# Editing an antibody against an AraC family regulator

The target was an AraC family transcriptional regulator from a Bacteroidales bacterium.

Target sequence: MSQLIKQNTGKSVNEWIEDYVMLEAKALLKSTNMTIQQISDEMNFPSQSFFGKYFKRVKGISPREFKKT

Starting antibody Fv, with its heavy chain (HC) and light chain (LC) each numbered sequentially: VH: EVQLVESGPALVKPTQTLTLTCSFSGFSVSSSDAAISWIRQPPGKALEWLALILELSGSDYITYSSSLKTRLTISKDTSKSQVVLTMTNMDPVDTATYYCARIQGYGGPEKIVVQLWGRGTLVTVSS VL: QPVLTQPPSASGTPGQRVTISCSGSSSNSGRYSVSWYQQVPGTAPKLLIYGNSNRPSGVPDRFSGSKSATSASLAISGLQSEDEADYYCAALYFGISIYEVFGGGTKLTVL

Co-folded model of the target and the binder:
């Protein structure tokens, strides 16, 4: 491991990136009229299906359900 | 000790598909530290980012260079500690040294940086 | 995806201070921090600066980085002949999506 990782306060690189990805996805869902397909494309996910499954795994509900809350 | 090694063909004919493998040791692709990118450099020219892959909550997060997105596919094989890049429809302008690299960072997402590079593999595209 | 612009060349004499600029597109919708790489021809790039101004262990303190609102800069003080190399700025952008960008590179000649 490099010395950059030695200064990590308990969060991995991937966990930091996931926090950011989820923050952006939630903002787009709540603050725009973009479709789920448009959000998936804009965020460069491989597909809408991939984005939906990923978001539900992390948040516990689908992107469509989250938008309604 | 963390190491990355690129492997693949040295010569590819125009229109063929290039497959490159990044093999690594000292960390796991399925671990939270297994963020990998691909970069290329044509002879005498600038570095060009191609793709990145990392695991988020058991799923792959993947992005591609916008100009090359339709030609690139990146995947990982955790059982072999490998990341694979495929690039379709090769052309002589794609002649370059191809690098894989590990992404690391501290203290926040904007401090994440490519830190560890493989030594690169030259791919020549010629008829 | 944004573009990072560097001058194609720079030069200095031993002992002098040289700066290399890196400017990004204002159309970038996200935030980023700048890294700098040194590349001796025929070798892989070596990280010099990350997070705008931090030096990894083993990089001399005569290499320094800074960032303003519209640009970033690498400074090399006490220029030495072994500093003759290509220098790239780079960023990992955190906007709507996550991707990397490299500058076009600057060839530094030590006279």
């Amino acid at each position: 491991m490099s010395q950059l990782i030695k200064q990590n306060t308990g969060k991995s690189v991937n966990e930091w990136i996931e926090d950011y990805v989820m923050l952006e996805a939630k903002a787009l869902l709540k603050s725009t009229n973009m479709t789920i397909q448009q959000i998936s494309d804009e965020m460069n996910f491989p597909s809408q299906s991939f984005f939906g499954k990923y978001f539900k795994r992390v948040k516990g509900i689908s992107p469509r359900e989250f938008k309604k809350t | 000790e963390v190491q990355l090694v690129e492997s693949g063909p040295a010569l590819v004919k125009p229109t063929q598909t290039l497959t490159l493998t990044c093999s690594f040791s000292g960390f796991s692709v399925s671990s939270s530290d297994a963020a990998i990118s691909w970069i290329r450099q044509p002879p005498g020219k600038a570095l060009e980012w191609l793709a990145l892959i990392l695991e988020l909550s058991g799923s792959d997060y993947i992005t591609y260079s916008s100009s090359l997105k339709t030609r690139l596919t990146i995947s990982k094989d955790t059982s072999k500690s490998q990341v694979v890049l495929t690039m379709t429809n090769m052309d002589p302008v794609d002649t370059a040294t191809y690098y894989c690299a590990r992404i690391q960072g501290y203290g926040g997402p904007e401090k994440i940086v490519v830190q560890l590079w493989g030594r690169g593999t030259l791919v020549t595209v010629s008829s | 995806q944004p573009v990072l612009t560097q001058p194609p060349s720079a030069s200095g004499t031993p002992g002098q201070r040289v700066t290399i600029s890196c400017s990004g597109s204002s159309s970038n919708s996200g935030r980023y921090s700048v890294s700098w790489y040194q590349q001796v021809p025929g070798t892989a790039p070596k990280l010099l600066i990350y997070g705008n101004s931090n030096r990894p262990s083993g990089v001399p303190d005569r290499f320094s980085g800074s960032k303003s609102a519209t640009s970033a800069s690498l400074a090399i003080s006490g220029l030495q002949s072994e500093d003759e190399a290509d220098y790239y700025c780079a960023a990992l952008y955190f906007g709507i999506s996550i991707y990397e960008v490299f500058g076009g590179g600057t060839k530094l000649t030590v006279l």

All structures and effects on binding described here were computed, not measured.

## Round 1

With HC p.Leu56Met and p.Gly105Asn in place, the binder appeared in the model to match the parent sequence, which was kept. In CDR-H2, Met56 retained leucine's contacts with target Ile17, Glu18, Val21 and Tyr54, but not Asn14. In CDR-H3, Asn105 lay against target Val13 and hydrogen-bonded to the backbone of target Lys11, where glycine had made only faint contact. Together these changes brought no net benefit.

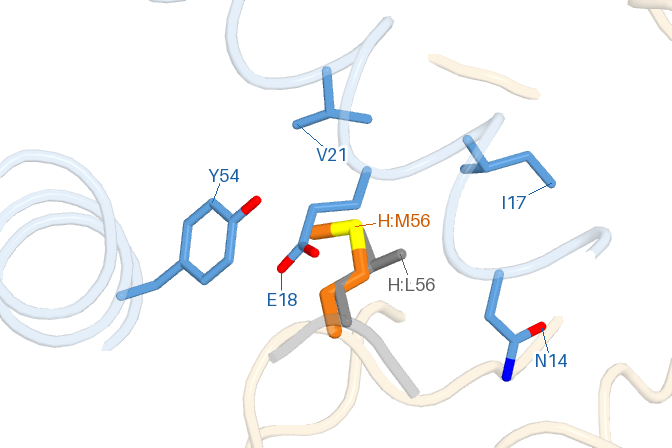
HC p.Leu56Met near target Asn14, Ile17, Glu18, Val21 and Tyr54, with the old side chain gray, the new one orange and target residues blue. In every panel, a dashed line is a polar contact in that particular model; the text goes by what most predictions agree on, which may be fewer bonds.

## Round 2

Carrying HC p.Ser57Phe and p.Gly58Pro, the binder was predicted to perform about as well as the parent sequence, and neither edit was retained. Phe57 traded serine's hydrogen bond to target Glu18 for contact with target Lys53 and Arg57, while Pro58 met target Phe50 and Lys53. The binder also repositioned. The new packing may simply have offset the lost polar contact.

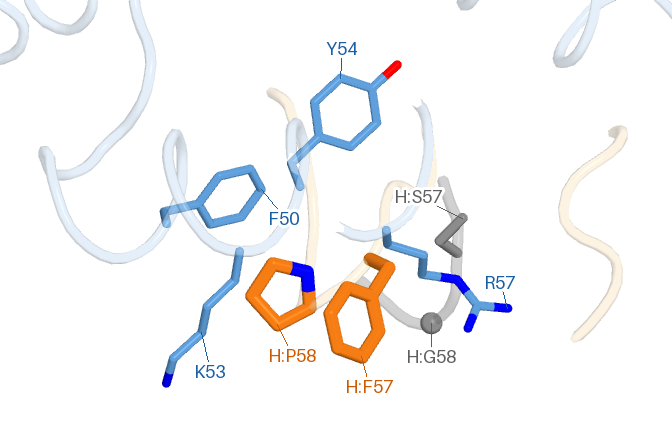
HC p.Ser57Phe and p.Gly58Pro near target Phe50, Lys53, Tyr54 and Arg57, with the old binder overlaid on the new pose.

## Round 3

Our model suggested that HC p.Ile103Trp enhanced recognition of the target, and this variant became the parent sequence. Isoleucine at this CDR-H3 position had grazed target Val13, whereas tryptophan grazed target Ile17. Such light contact hardly explained the gain. The large ring may have helped seat neighboring loops: HC Tyr61 gained a hydrogen bond to the backbone of target Met43, and LC Ile96 reached target Glu24, although LC Phe94 lost its backbone hydrogen bond to target Tyr20.

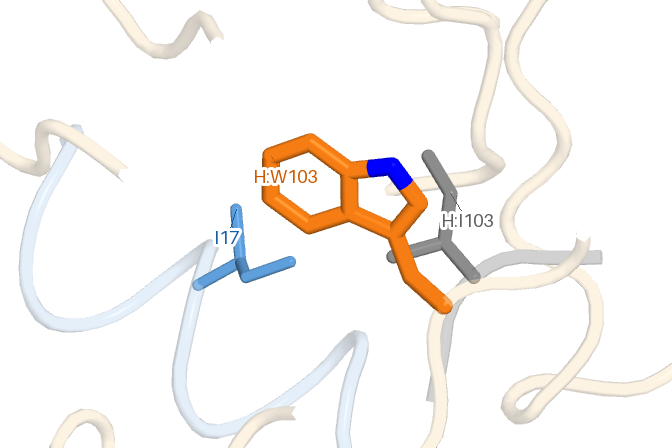
HC p.Ile103Trp beside target Ile17.

## Round 4

The HC p.Trp103Ile and p.Val113Pro variant's predicted affinity decreased, so the parent sequence stood. Position 103 returned to brushing target Val13, and Pro113 met target Trp16, where valine had made no steady contact. The binder shifted, gaining other contacts with that tryptophan while HC Leu54 and Leu56 lost target Asn14 and Val21, respectively. Undoing round 3 plausibly hurt, but proline's rigidity could also have contributed.

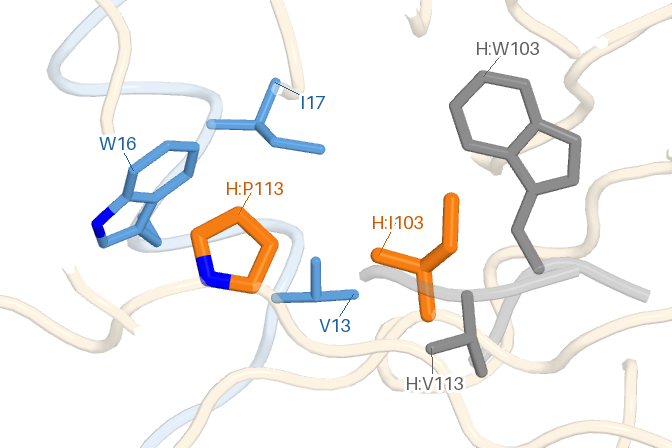
HC p.Trp103Ile and p.Val113Pro near target Val13, Trp16 and Ile17.

## Round 5

With HC p.Ser32Gln and p.Glu55Tyr in place, the modelled binder appeared to underperform the parent sequence, and both edits were dropped. In CDR-H1, Ser32 had hydrogen-bonded through its backbone to target Ser12 and Asn14; Gln32 kept only the latter bond. Tyr55 preserved glutamate's backbone bond to target Asn14. The larger side chains thus added nothing evident, and HC Pro109 and LC Ile96 lost their contacts with target Tyr20 and Glu24, respectively.

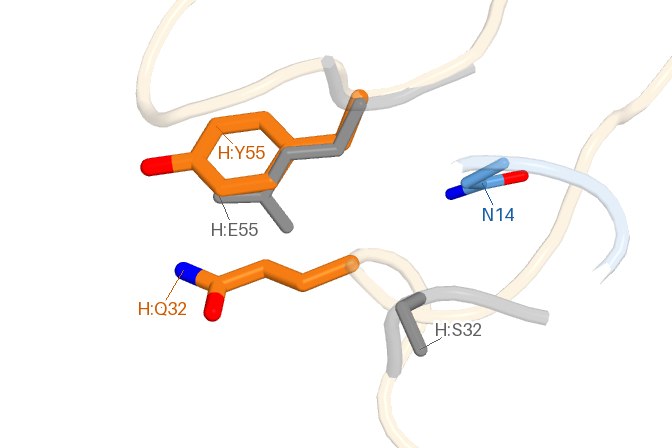
HC p.Ser32Gln and p.Glu55Tyr near target Asn14, with the old binder overlaid on the new pose.

## Round 6

With HC p.Ser59Gln and p.Gly108Phe, the binder was predicted to match the parent sequence, which stayed unchanged. Gln59 in CDR-H2 rested against target Phe50, as serine had. In CDR-H3, glycine had skimmed target Trp16, but Phe108 found no lasting partner. A hydrophobic ring generally needs a surface to bury itself against, and this one apparently had none on the target.

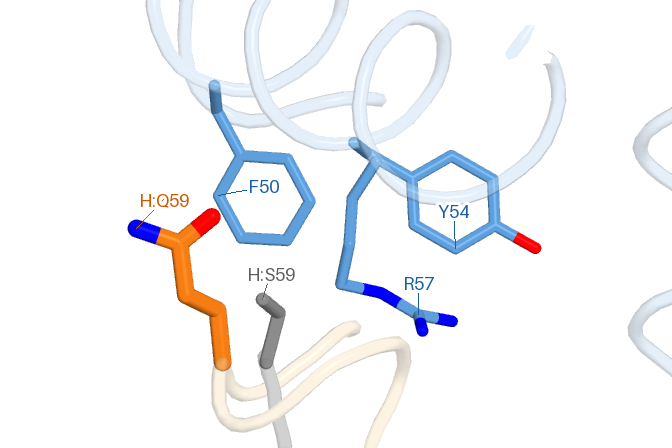
HC p.Ser59Gln near target Phe50, Tyr54 and Arg57.

## Round 7

Our model suggested that HC p.Ala35Gly hindered recognition, and the edit was discarded. Alanine in CDR-H1 had lightly touched target Asn14; glycine made no steady contact. Despite some gains nearby, HC Leu56, Ser59 and Tyr61 lost interactions with target Val21, Phe50 and Met43, respectively. Removing the methyl group may have left a gap or loosened the support for CDR-H2.

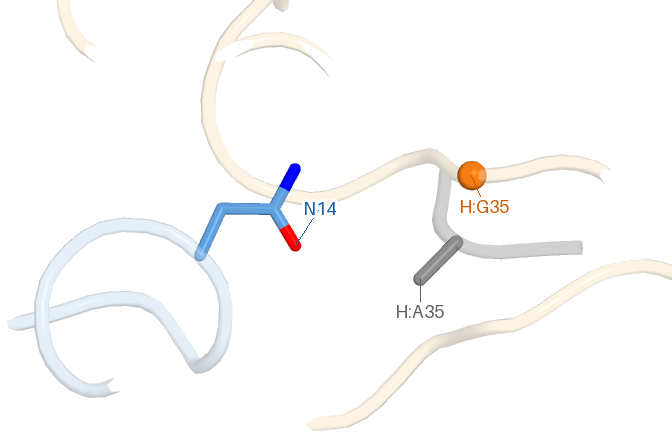
HC p.Ala35Gly beside target Asn14.

## Round 8

The HC p.Leu56Met and p.Ser59Ile variant's predicted affinity increased, and both edits entered the parent sequence. Met56 contacted target Glu18, Val21 and Tyr54, just as leucine had. Ile59 kept serine's contact with target Phe50 and added target Tyr54. A branched hydrocarbon plausibly suited this aromatic patch better than polar serine or glutamine, though the two edits' contributions could not be separated.

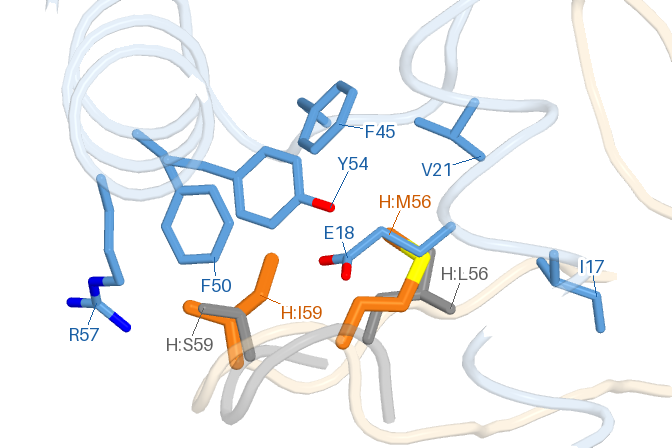
HC p.Leu56Met and p.Ser59Ile near target Ile17, Glu18, Val21, Phe45, Phe50, Tyr54 and Arg57.

## Round 9

With HC p.Pro109Asp in place, the binder appeared in the model to fall short of the parent sequence, so proline stayed. This CDR-H3 proline had no steady target contact in the parent sequence, and aspartate only brushed target Trp16. Elsewhere, HC Tyr61 lost target Phe45 while HC Ile59 gained it. The contacts offered little explanation; losing proline's restraint on the loop, or placing a charge beside an aromatic surface, may have been costly.

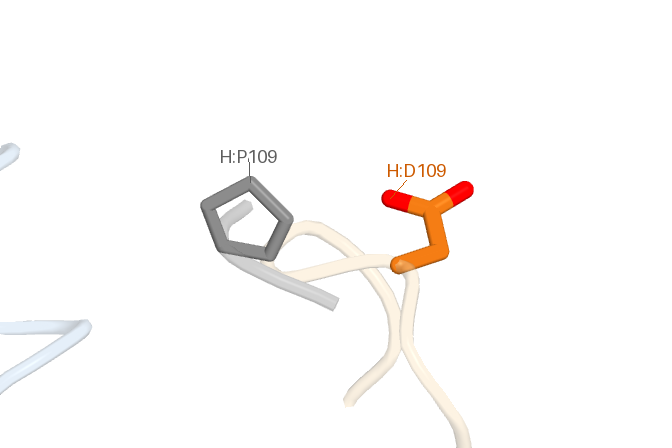
HC p.Pro109Asp, with the old binder overlaid on the new pose and no target residue close enough to be drawn.

## Round 10

Carrying LC p.Ile96Val and p.Ile98Val, the binder was predicted to outperform the parent sequence, and both CDR-L3 edits were carried forward. Position 96 moved from target Glu24 and Glu42 to Glu42 and Met43. Position 98 kept target Ile17 but released Val21, while HC Ile112 gained target Val13. Valine retains isoleucine's branching with one carbon fewer, so the trimmed loop may have fitted more comfortably.

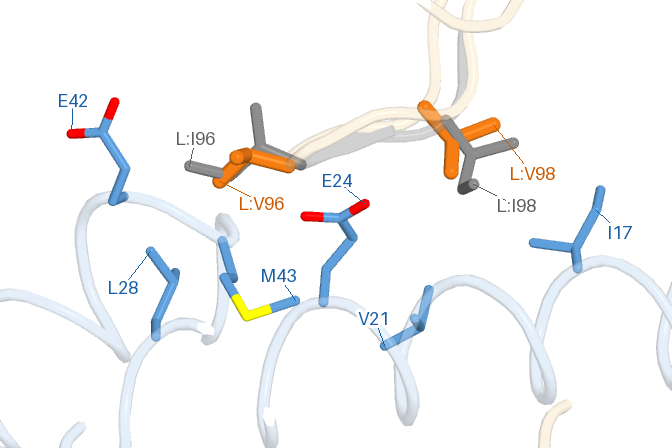
LC p.Ile96Val and p.Ile98Val near target Ile17, Val21, Glu24, Leu28, Glu42 and Met43.

## Round 11

Our model suggested that HC p.Met56Leu with LC p.Val96Ile weakened recognition, so neither reversal was kept. HC Leu56 gained target Asn14 but lost methionine's contacts with target Ile17 and Val21. LC Ile96 touched target Glu42 and Met43, as valine had. Flexible methionine may have followed the hydrophobic surface better in this setting, but the light-chain edit could equally have mattered.

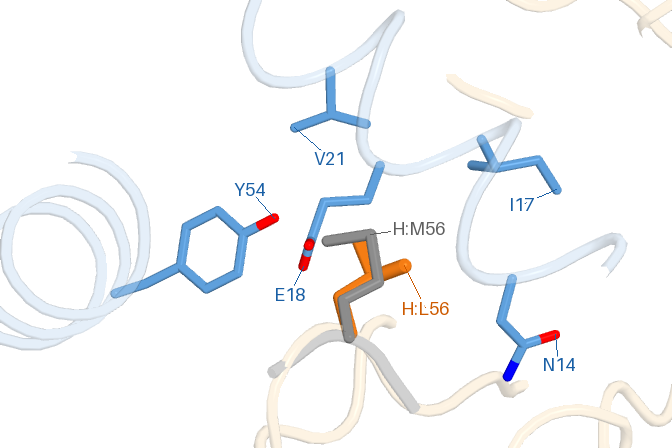
HC p.Met56Leu near target Asn14, Ile17, Glu18, Val21 and Tyr54.

## Round 12

The HC p.Ala35Val variant's predicted affinity increased, making it the new parent sequence. Alanine had grazed target Val13 and Asn14, and valine extended this light contact to target Ile17. Some contacts disappeared elsewhere, including that of HC Met56 with target Ile17. Taken with round 7, the predictions favored valine over alanine and alanine over glycine, suggesting that modest hydrophobic bulk filled space or steadied the loop.

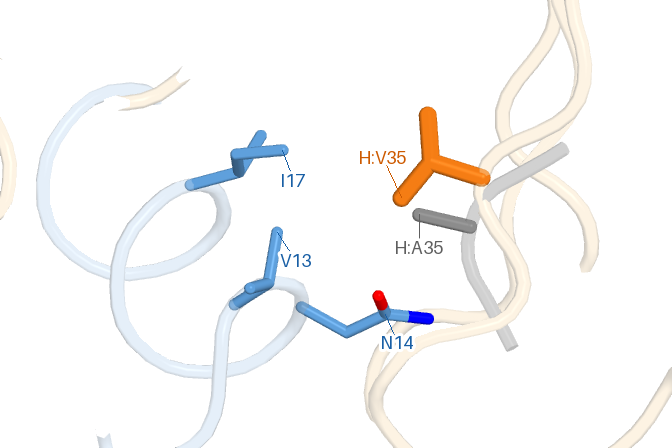
HC p.Ala35Val near target Val13, Asn14 and Ile17.

## Round 13

With HC p.Ser57Met and p.Trp103Tyr in place, the modelled binder appeared to bind less well than the parent sequence, and both edits were rejected. Ser57 had hydrogen-bonded to target Glu18 and, through its backbone, to target Arg57. Met57 replaced these bonds with packing against target Tyr54 and Arg57. Trp103 had by now settled against target Ile17, whereas the smaller Tyr103 only skimmed target Val13. The binder shifted, and HC Ile59 and Tyr61 lost target Tyr54 and Phe45, respectively. Either edit could have been responsible.

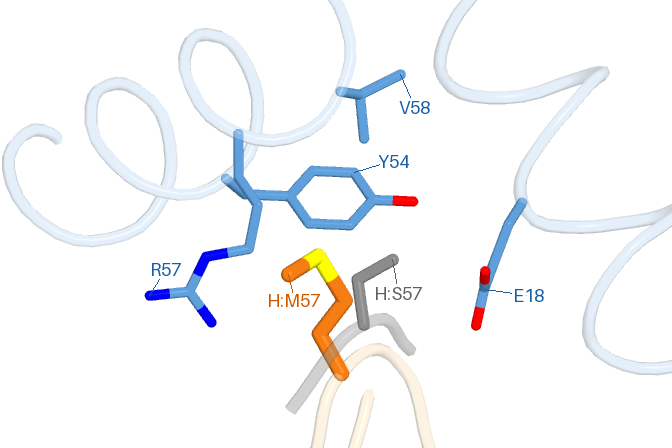
HC p.Ser57Met near target Glu18, Tyr54, Arg57 and Val58.

## Round 14

With LC p.Gly95Tyr, the binder was predicted to perform far worse than the parent sequence, so glycine remained. Glycine in CDR-L3 had just brushed target Glu24. Tyr95 and neighboring LC Phe94 both formed backbone hydrogen bonds to target Tyr20, but LC Val98 lost target Ile17. These changes did not obviously explain so large a drop. The loop may have needed glycine's small size or its unusual range of backbone angles.

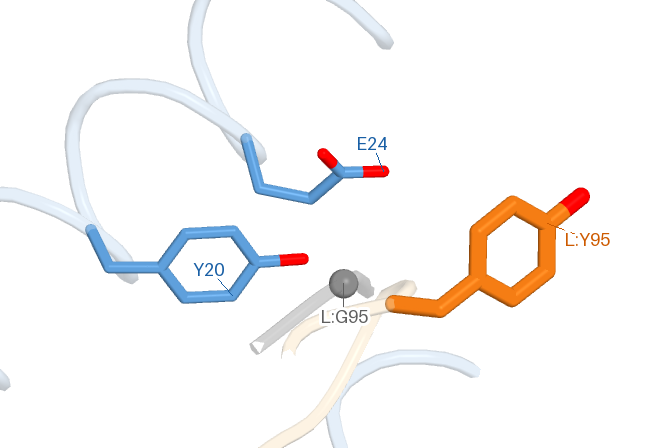
LC p.Gly95Tyr near target Tyr20 and Glu24.

## Round 15

Our model suggested that HC p.Ala34Thr with p.Glu110Phe severely hindered recognition, and the parent sequence was retained. In CDR-H1, Thr34 formed a backbone hydrogen bond to target Asn14, which alanine had only grazed. In CDR-H3, Phe110 lost glutamate's faint contact with target Trp16 and found no steady replacement. Other contacts appeared around target Ser12 and Val13, leaving the large decline unexplained by the interface contacts.

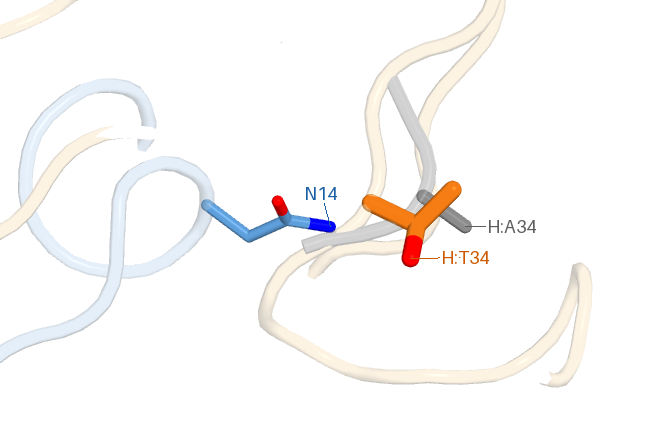
HC p.Ala34Thr beside target Asn14.

## Round 16

The HC p.Gly108Glu and p.Gln115Gly variant's predicted affinity increased, and both CDR-H3 edits were adopted. Gly108 had lightly touched target Thr9 and Trp16, whereas Glu108 had no steady target contact. Position 115 had none before or after. Direct contacts therefore could not account for the gain, which may have reflected a change in loop shape.

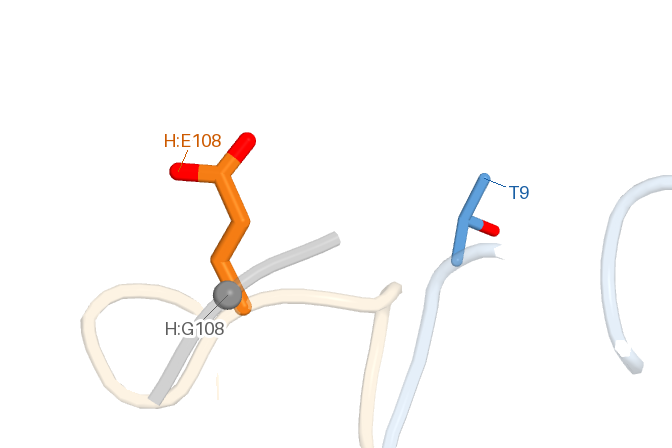
HC p.Gly108Glu near target Thr9.

## The resulting design

The round 16 variant was the best overall. It was predicted to bind far better than the starting antibody, and its interface was modelled with confidence. It carried HC p.Ala35Val, p.Leu56Met, p.Ser59Ile, p.Ile103Trp, p.Gly108Glu and p.Gln115Gly, together with LC p.Ile96Val and p.Ile98Val.

Final sequence: VH: EVQLVESGPALVKPTQTLTLTCSFSGFSVSSSDAVISWIRQPPGKALEWLALILEMSGIDYITYSSSLKTRLTISKDTSKSQVVLTMTNMDPVDTATYYCARWQGYGEPEKIVVGLWGRGTLVTVSS VL: QPVLTQPPSASGTPGQRVTISCSGSSSNSGRYSVSWYQQVPGTAPKLLIYGNSNRPSGVPDRFSGSKSATSASLAISGLQSEDEADYYCAALYFGVSVYEVFGGGTKLTVL

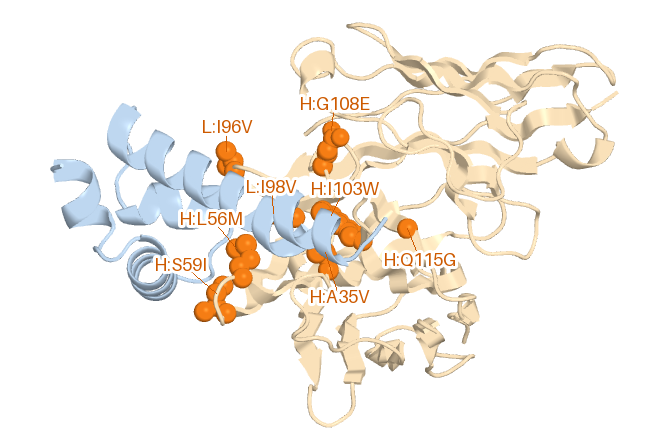
The final complex, with the target pale blue, the binder pale orange and side chains that differ from the start shown as orange spheres.

## What the target wanted from a binder

The predictions favored hydrophobic cover for the helical face formed by target Val13, Trp16, Ile17, Tyr20 and Val21. HC Leu54 and Trp103 and LC Phe94 and Val98 converged on target Ile17, while HC Pro109 and Ile112 covered the neighboring surface. Single edits supported tryptophan at HC 103, valine at HC 35 and proline at HC 109.

Around target Phe50 and Tyr54, the favored designs carried nonpolar HC Met56 and Ile59, with HC Tyr61 reaching target Phe45 and the backbone of target Met43. Compact valines suited LC 96 and 98. The evidence for these methionine, isoleucine and valine choices came only from paired edits.

Polar contacts completed the predicted interface. The backbones of HC Ser32 and Glu55 bonded to target Asn14, small HC Ser57 bonded to target Glu18 and Arg57, and LC Ser97 bonded to target Asn44.

The predictions argued most strongly against tyrosine in place of LC Gly95 and against pairing HC Thr34 with Phe110. They also disfavored glycine at HC 35, aspartate at HC 109, and the combined enlargement of HC 32 and 55. Extra hydrogen bonds did not reliably help, and the favored designs preserved the existing polar anchors while tuning the size of the hydrophobic side chains around them.